Nanobody variants against bacterial Endonuclease III

Target, bacterial Endonuclease III: MRNKKSEAARLEKILALLKGPEEEPKPGLVFGSPWELLVSTILSAQCTDKRVNATTPALFARFPGPEELASAKVAEVEEIIRSIGLFRNKARNIVEAAKAVVRDHKGEVPSAREELEALPGVGRKTASVVLSQGFNVPAFAVDTHVGRVCYRLGFSRSKAPPEVEKSVTALLPEEKWRSAHLILIRHGRAICTARTPKCPVCPVLELCPRVGLGKLL

Starting nanobody, numbered sequentially along the chain: QVQLQESGGGLVQAGGSLRLSCAASGTLSGIIAYGWYRQAPGKEREFVAAIRNTGGLDYADSVKGRFTISRDNAKNTVYLQMNSLKPEDTAVYYCAVYRFDPSYLGIYEYWGQGTQVTVSS

Modelled complex:
């Protein structure tokens, strides 16, 4: 195993190359508050940001905040989000999350990880997204894209989110965790794809050990 | 948006040479890479060569040593020099450009219309 200092330097070089022309990476989900981010992130599970962003304007027009959604009939929510994959479970989860936010948090999304993870439909990845993008609290969210990219880049021994989170956060200072997530997830969606990664056009090919991949075509 | 125009294809005898050009225009900020791909009749499109914004180059094994990718940044043009051509190189050749999406929604991928290369035995 290479030493931690050299791996940290390699990771920072990779992130710089993957960042592109934008000075500050931006989330793919559109939201106007931590509440909207929480709901949109729950909806985004196994769904594209594009599909979620096409759906949430109607949802938030009908239910502007947690108080309104907490009182909603689940069937009405299902109808609004029907185009979203797993919409029945997601509708139930966001209604129940709204009830919990109103009941236990005075209508405001909590900014503590343990309280976020206690909400229906909110696991560690969703909590990390809300903390980092909604509250500017350091967290490194790991989804299937980030997991795959970090494994292939050789920063994690597996794609498993707990291992990836542990390995990457050990290599980066806290202030870089939010941007690292945004940079890595874009890369995994666009270039380092699951089936046929576009390694010949990958900006970091020369720094990548391509763990788990076959011959470069 | 990016527009790509390939040129330089044609009919050539085995052992001959051709130089393909791909002129890019439009929004060219944030380029990640240029690529050449080809598609023979009844086959899937396959990778031929790439030049990355880092200067890194890659070639498919089937063309290494015979084909050279290069670029002229002043003209926003990428070239594919094809030497020692074989009948197996017969295909429509496509230029591709990859650039960052400034909104972090993904990567833009642009394709030309293609230029025919025919290598006769």
């Amino acid at each position: 195993m290479r030493n931690k200092k050299s791996e940290a330097a390699r990771l920072e070089k990779i992130l710089a190359l993957l960042k592109g022309p934008e000075e500050e990476p931006k989330p793919g989900l559109v939201f106007g508050s931590p509440w909207e981010l929480l709901v949109s992130t729950i909806l985004s599970a196994q769904c594209t940001d594009k599909r979620v962003n096409a759906t949430t304007p109607a949802l938030f027009a009908r239910f502007p905040g947690p108080e309104e959604l907490a009182s909603a009939k689940v069937a009405e929510v299902e109808e609004i989000i029907r185009s979203i994959g797993l919409f029945r479970n997601k509708a139930r989860n966001i209604v129940e999350a709204a009830k919990a936010v109103v009941r236990d948090h005075k209508g405001e999304v909590p900014s503590a990880r343990e309280e976020l993870e206690a909400l229906p439909g909110v696991g560690r990845k969703t909590a990390s997204v809300v903390l980092s993008q909604g509250f500017n609290v350091p967290a490194f969210a790991v989804d299937t894209h980030v997991g795959r990219v970090c494994y292939r880049l050789g920063f994690s021994r597996s794609k498993a989110p707990p291992e990836v989170e542990k390995s990457v956060t050990a290599l980066l200072p806290e202030e870089k965790w939010r941007s690292a997530h945004l940079i890595l997830i874009r890369h995994g969606r666009a270039i380092c794809t699951a089936r046929t990664p576009k390694c010949p056009v990958c900006p970091v090919l020369e720094l990548c050990p391509r763990v788990g991949l076959g011959k470069l075509l | 948006q990016v527009q790509l125009q390939e040129s330089g294809g044609g009919l050539v005898q085995a052992g001959g040479s051709l130089r393909l050009s791909c002129a890019a225009s439009g929004t060219l900020s944030g380029i990640i890479a240029y690529g050449w791909y080809r598609q023979a009749p009844g086959k899937e499109r396959e990778f031929v060569a790439a030049i990355r914004n880092t200067g890194g180059l890659d070639y498919a094994d089937s063309v290494k040593g015979r084909f050279t990718i290069s670029r002229d940044n002043a003209k926003n043009t990428v070239y594919l020099q094809m030497n020692s051509l074989k009948p197996e190189d017969t295909a429509v050749y496509y230029c591709a450009v990859y650039r960052f999406d400034p909104s972090y929604l993904g990567i833009y991928e642009y394709w030309g219309q293609g230029t025919q290369v025919t290598v006769s035995s």

All structures and outcomes described here are computed predictions, and none has been measured in an experiment.

1. The nanobody takes three replacements: Arg52 to Lys and Thr54 to Asp in CDR2, and Tyr104 to Leu in CDR3. The variant ranks far lower than the starting design, which remains the baseline. In the baseline, Arg52 forms a salt bridge with target Glu206 and a hydrogen bond to the backbone of target Pro200. Tyr104 bonds to the backbone of target Lys19 and lies against target Glu22, Pro25, Lys26 and Arg186. The variant has no reliable predicted placement, but lysine may not span both partners of Arg52, and leucine lacks the tyrosine hydroxyl.

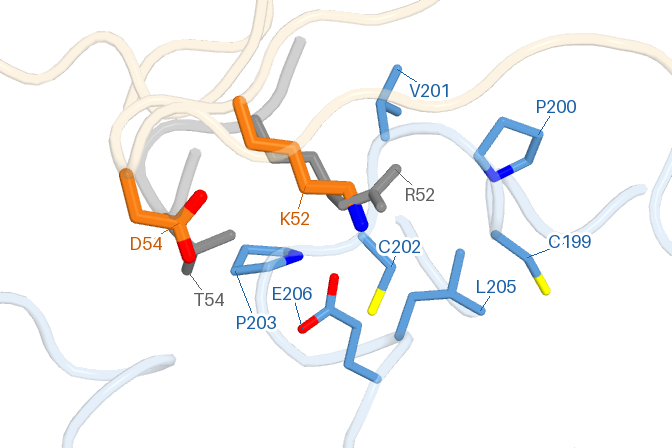
Arg52 to Lys and Thr54 to Asp near target Pro200 and Glu206, with old side chains gray, new ones orange and target residues blue. Here and below, any dashes link polar atoms that lie close in one sampled model; only those that persist from model to model count as bonds in the text.

2. Ala33 to Leu in CDR1, Asp58 to Glu in CDR2 and Tyr104 to Ser are together predicted to weaken binding greatly. Ala33 sits against target Val201, where leucine may be too large, and serine probably cannot cover the surface that Tyr104 occupies. The modelled complex is too uncertain to confirm either idea.

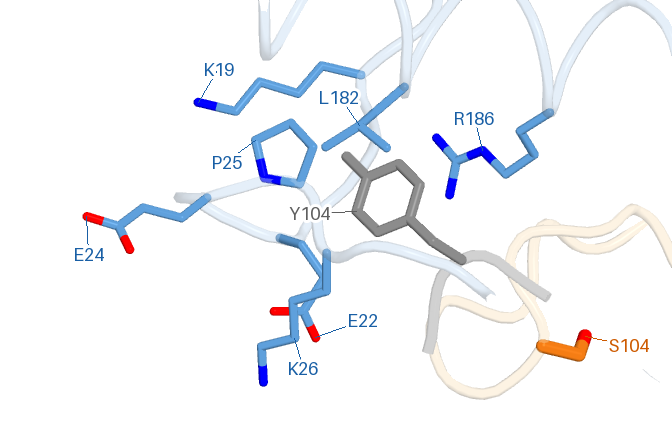
Tyr104 to Ser, overlaid on the baseline pose, with target Lys19, Pro25 and Lys26.

3. With Ala50 to Gly in CDR2, and Asp101 to Lys and Tyr104 to Glu in CDR3, predicted affinity decreases sharply. No dependable binding geometry emerges. Glycine removes the methyl group that meets target Pro200. Asp101 bonds to target Arg186 through its own backbone, which lysine could also do, though the added positive charge may repel the arginine.

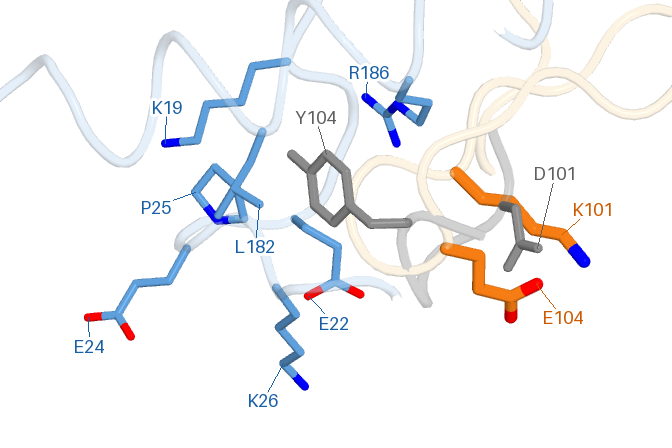
Tyr104 to Glu and Asp101 to Lys on the baseline pose, beside target Glu22, Lys26 and Arg186.

4. Tyr98 to Leu, Pro102 to Tyr and Tyr104 to Pro, all in CDR3, are predicted to be very damaging. In the baseline, Tyr98 rests on target Val201, while Pro102 only grazes target Glu22. Moving a proline could reshape the loop, although the variant's contacts cannot be established.

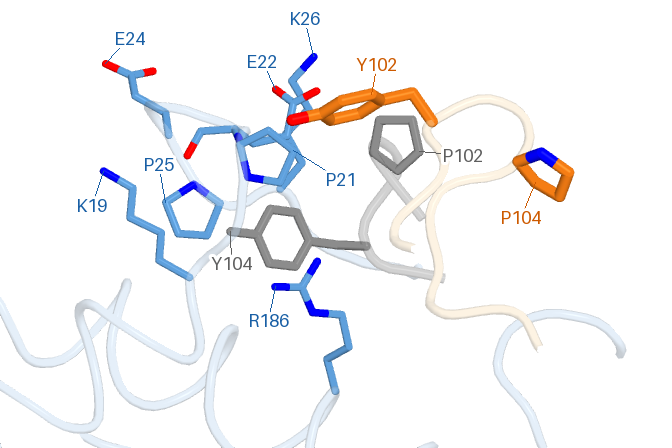
Tyr104 to Pro and Pro102 to Tyr, superposed on the baseline pose near target Pro21, Glu22 and Pro25.

5. This variant combines Ala50 to His, Tyr104 to Leu and Gly106 to His, and it ranks far lower. Its position on the target is unresolved. Histidine may crowd target Pro200 at position 50, or target Arg186 and Ala190, which CDR3 residue Gly106 lightly touches. Loss of the Tyr104 contacts is also a possible cause.

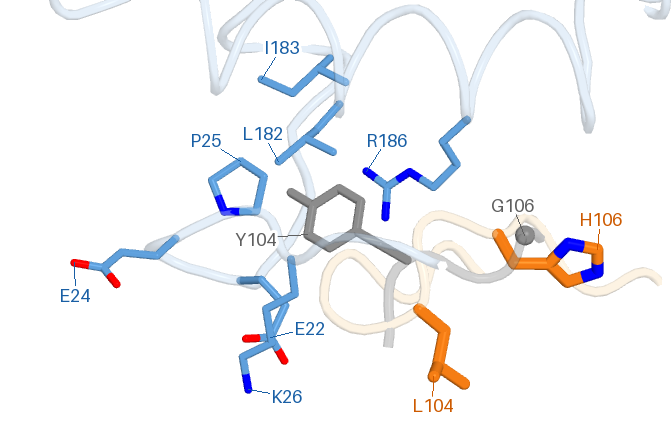
Tyr104 to Leu and Gly106 to His on the baseline pose, with target Lys26, Leu182 and Arg186.

6. Ser103 to Asp, Tyr104 to Lys and Gly106 to Trp in CDR3 bring a large decrease in predicted affinity. Ser103 has little to lose, only brushing target Lys26 and Pro27, and again no trustworthy complex results. Every variant so far removes Tyr104, which suggests that it matters in this baseline, but none changes it alone.

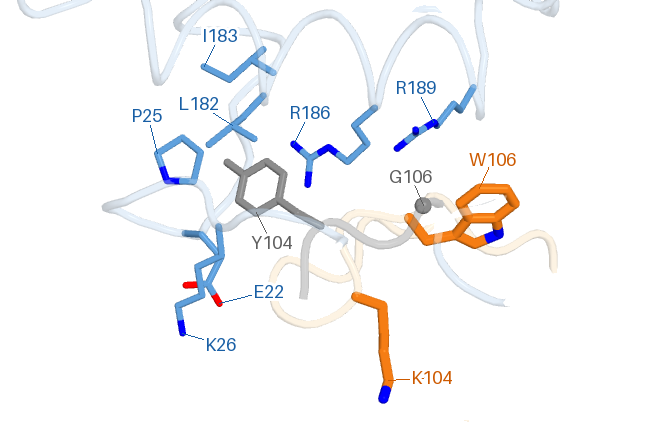
Tyr104 to Lys and Gly106 to Trp, laid over the baseline pose by target Lys26, Arg186 and Arg189.

7. Ala33 to Val, Phe100 to Leu and Ser103 to Lys are predicted to weaken binding substantially. Phe100, in CDR3, lies along target Leu18 to Pro21 and against target Arg186. Leucine may fit that surface poorly, valine may crowd target Val201, or lysine may repel target Lys26. Without a reliable structure, these possibilities stay open.

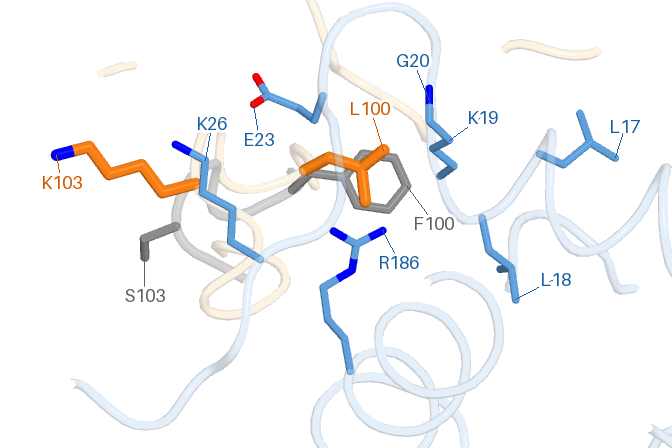
Phe100 to Leu and Ser103 to Lys with target Leu18, Lys19, Lys26 and Arg186.

8. After Thr54 to Asn, Tyr98 to His and Phe100 to Tyr, the design ranks lower. Asn54 gains a hydrogen bond to target Glu206, and His98 reaches target Lys198 as well as Val201. However, Tyr100 gives up target Leu18 and Lys19, Tyr104 leaves target Glu22 and Pro25, and Ile32 loses target Ile191. The lost packing may outweigh the gains here and elsewhere.

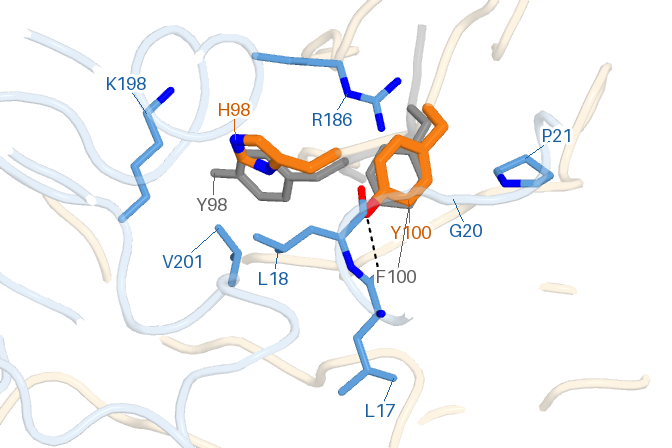
Phe100 to Tyr and Tyr98 to His with target Pro21, Arg186, Lys198 and Val201.

9. With Asp58 to Ser, Phe100 to Ile and Pro102 to Ala, predicted affinity increases, and this variant becomes the baseline. Asp58 only skims target Leu205 and Leu216, whereas Ser58 settles against target Pro200, a nonpolar ring that may prefer a small, uncharged neighbour. Ala102 now meets target Glu22 as Tyr104 loses that contact. Ile100 retains only target Arg186, so the phenylalanine's broad contact appears dispensable in this combination.

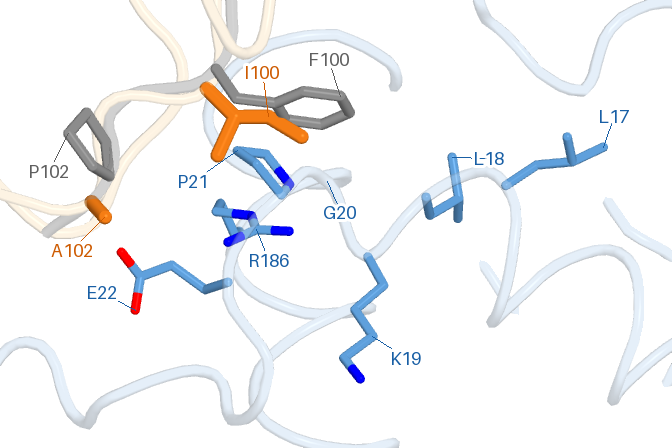
Phe100 to Ile and Pro102 to Ala beside target Leu18, Pro21, Glu22 and Arg186.

10. Asp101 to Asn, Ser103 to Arg and Gly106 to Ser are jointly predicted to be advantageous, and all three carry forward. Asp101 has no persistent contact by this stage, and Asn101 merely grazes target Glu22. Position 103 has no stable partner before or after, and position 106 stays at the edge of target Arg186. The contacts do not explain the gain.

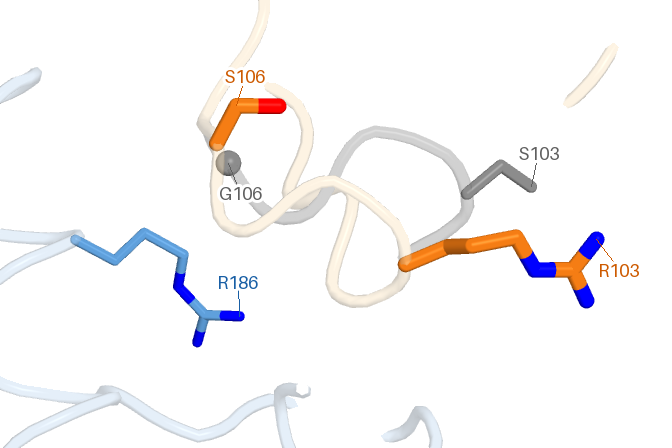
Gly106 to Ser and Ser103 to Arg, shown with target Arg186.

11. Thr54 to Arg and Tyr59 to Trp in CDR2, together with Tyr98 to Phe, rank far lower than the baseline. Arg54 firms up a marginal contact with target Leu17, Trp59 remains peripheral, and Phe98 keeps target Val201. Arg52 and Ser58 gain hydrogen bonds to the target backbone, while Leu105 loses target Gly28. These shifts do not account for so large a drop.

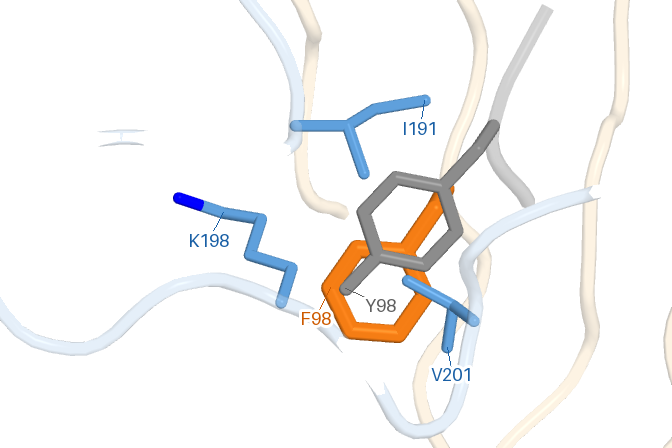
Tyr98 to Phe among target Ile191, Lys198 and Val201.

12. Gly56 to Arg and Ser58 to Ala in CDR2 accompany Tyr98 to Trp, and predicted affinity decreases. Arg56 lies against target Glu206, Ala58 keeps target Pro200, and Trp98 extends from target Val201 to Ile191 and Lys198. Ala50, however, loses target Pro200. The larger side chains may shift how the nanobody sits, so added contact need not mean a better fit.

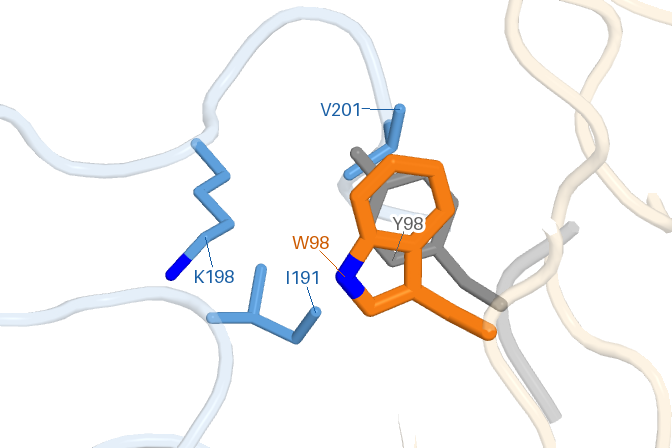
Tyr98 to Trp next to target Ile191, Lys198 and Val201.

13. Gly30 to Tyr in CDR1, Gly56 to Ile and Tyr59 to Trp are predicted to be severely damaging. The original residues only brush target Pro21, Glu206 and Leu217, respectively, and the variant cannot be placed with confidence. The glycines may allow loop shapes that bulky residues disfavor. Trp59 also appears in variant 11, but is isolated in neither.

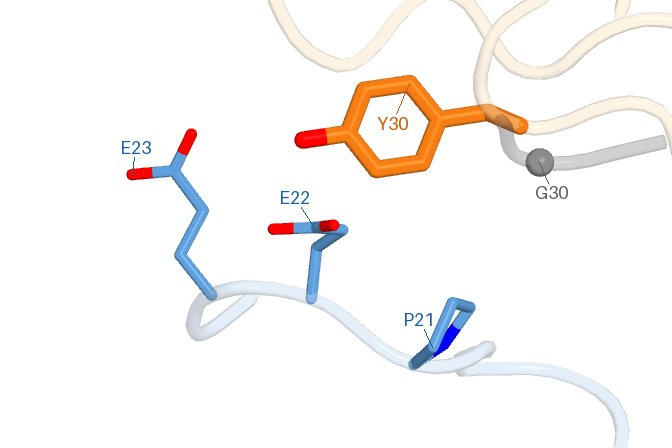
Gly30 to Tyr near target Pro21, Glu22 and Glu23.

14. Arg99 to Lys, Leu105 to Asn and Tyr108 to Asp, all in CDR3, are predicted to strengthen binding, and the baseline takes all three. Leu105 rests against target Gly28, Leu182 and Arg186. Asn105 keeps the latter two and adds hydrogen bonds to the Leu182 backbone and to Arg186. Elsewhere, Thr54 closes onto target Pro203. Positions 99 and 108 have no lasting target contact in either design, so the new amide is a plausible source of the gain, though it is not tested alone.

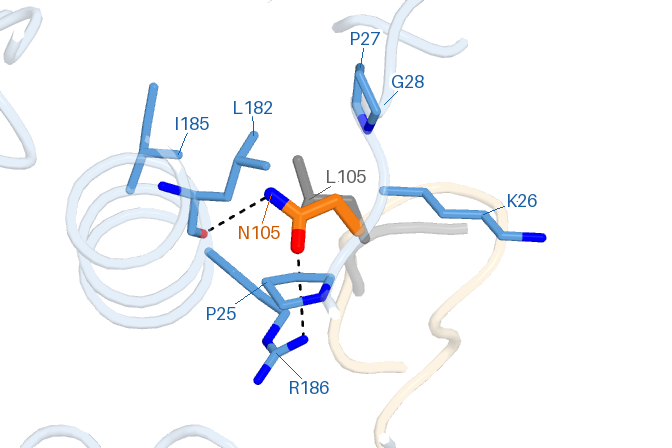
Leu105 to Asn with target Gly28, Leu182 and Arg186.

15. The variant carrying Arg52 to Gly, Tyr104 to Leu and Asn105 to Met ranks far lower. Gly52 loses the salt bridge to target Glu206, the hydrogen bond to target Pro200, and the packing against target Val201, Cys202 and Leu205. Met105 reaches target Lys26 and Gly28 but lacks the asparagine's hydrogen bonds. Ala50 and Thr54 also lose their packing. Tyr104 is only marginally in contact in this baseline, so the replacements at 52 and 105 are the likelier causes.

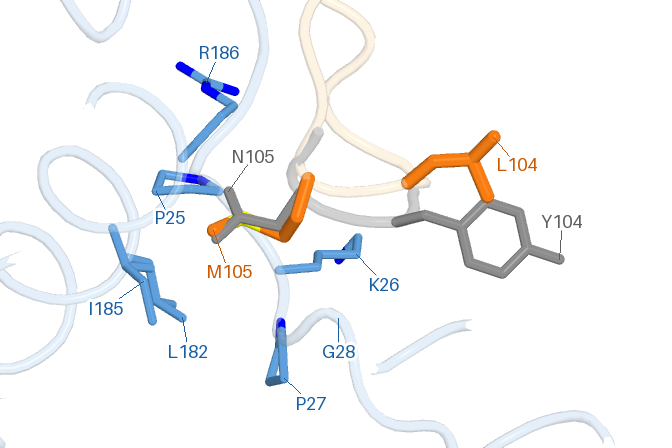
Asn105 to Met and Tyr104 to Leu with target Lys26, Gly28, Leu182 and Arg186.

The best design overall is variant 14, which accumulates the replacements of variants 9, 10 and 14. It ranks far higher than the start, and its interface is predicted with confidence.

Final nanobody: QVQLQESGGGLVQAGGSLRLSCAASGTLSGIIAYGWYRQAPGKEREFVAAIRNTGGLSYADSVKGRFTISRDNAKNTVYLQMNSLKPEDTAVYYCAVYKINARYNSIDEYWGQGTQVTVSS

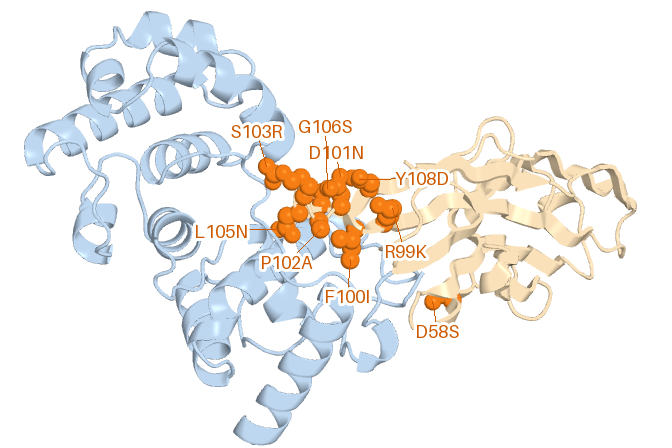
The final complex, with the target pale blue, the nanobody pale orange and side chains that differ from the start as orange spheres.

The predictions favor a binder that holds two parts of this target. The first runs from target Lys198 to Glu206. Here binder Arg52 supplies both a salt bridge and a hydrogen bond to the backbone, and Glu109 pairs with target Lys198. Small binder side chains (Ala33, Ala50, Thr54 and Ser58) and the aromatic Phe47 and Tyr98 fit around target Pro200, Val201 and Pro203.

The second is the helical surface from target Leu182 to Ile191. The favored design meets it with hydrophobic Ile32, Ile100 and Ile107, plus a hydrogen-bonding amide at Asn105. Nearby, the small Ala102 touches target Glu22.

The predictions argue against removing Arg52, enlarging Ala33 or Ala50, exchanging Tyr98 even for another aromatic, and placing bulky residues at Gly30 or Gly56. Keeping Tyr104 is the cautious choice, since every variant without it ranks far lower, although it makes little contact in the final design. All replacements come in groups, so each of these single-position preferences remains an inference.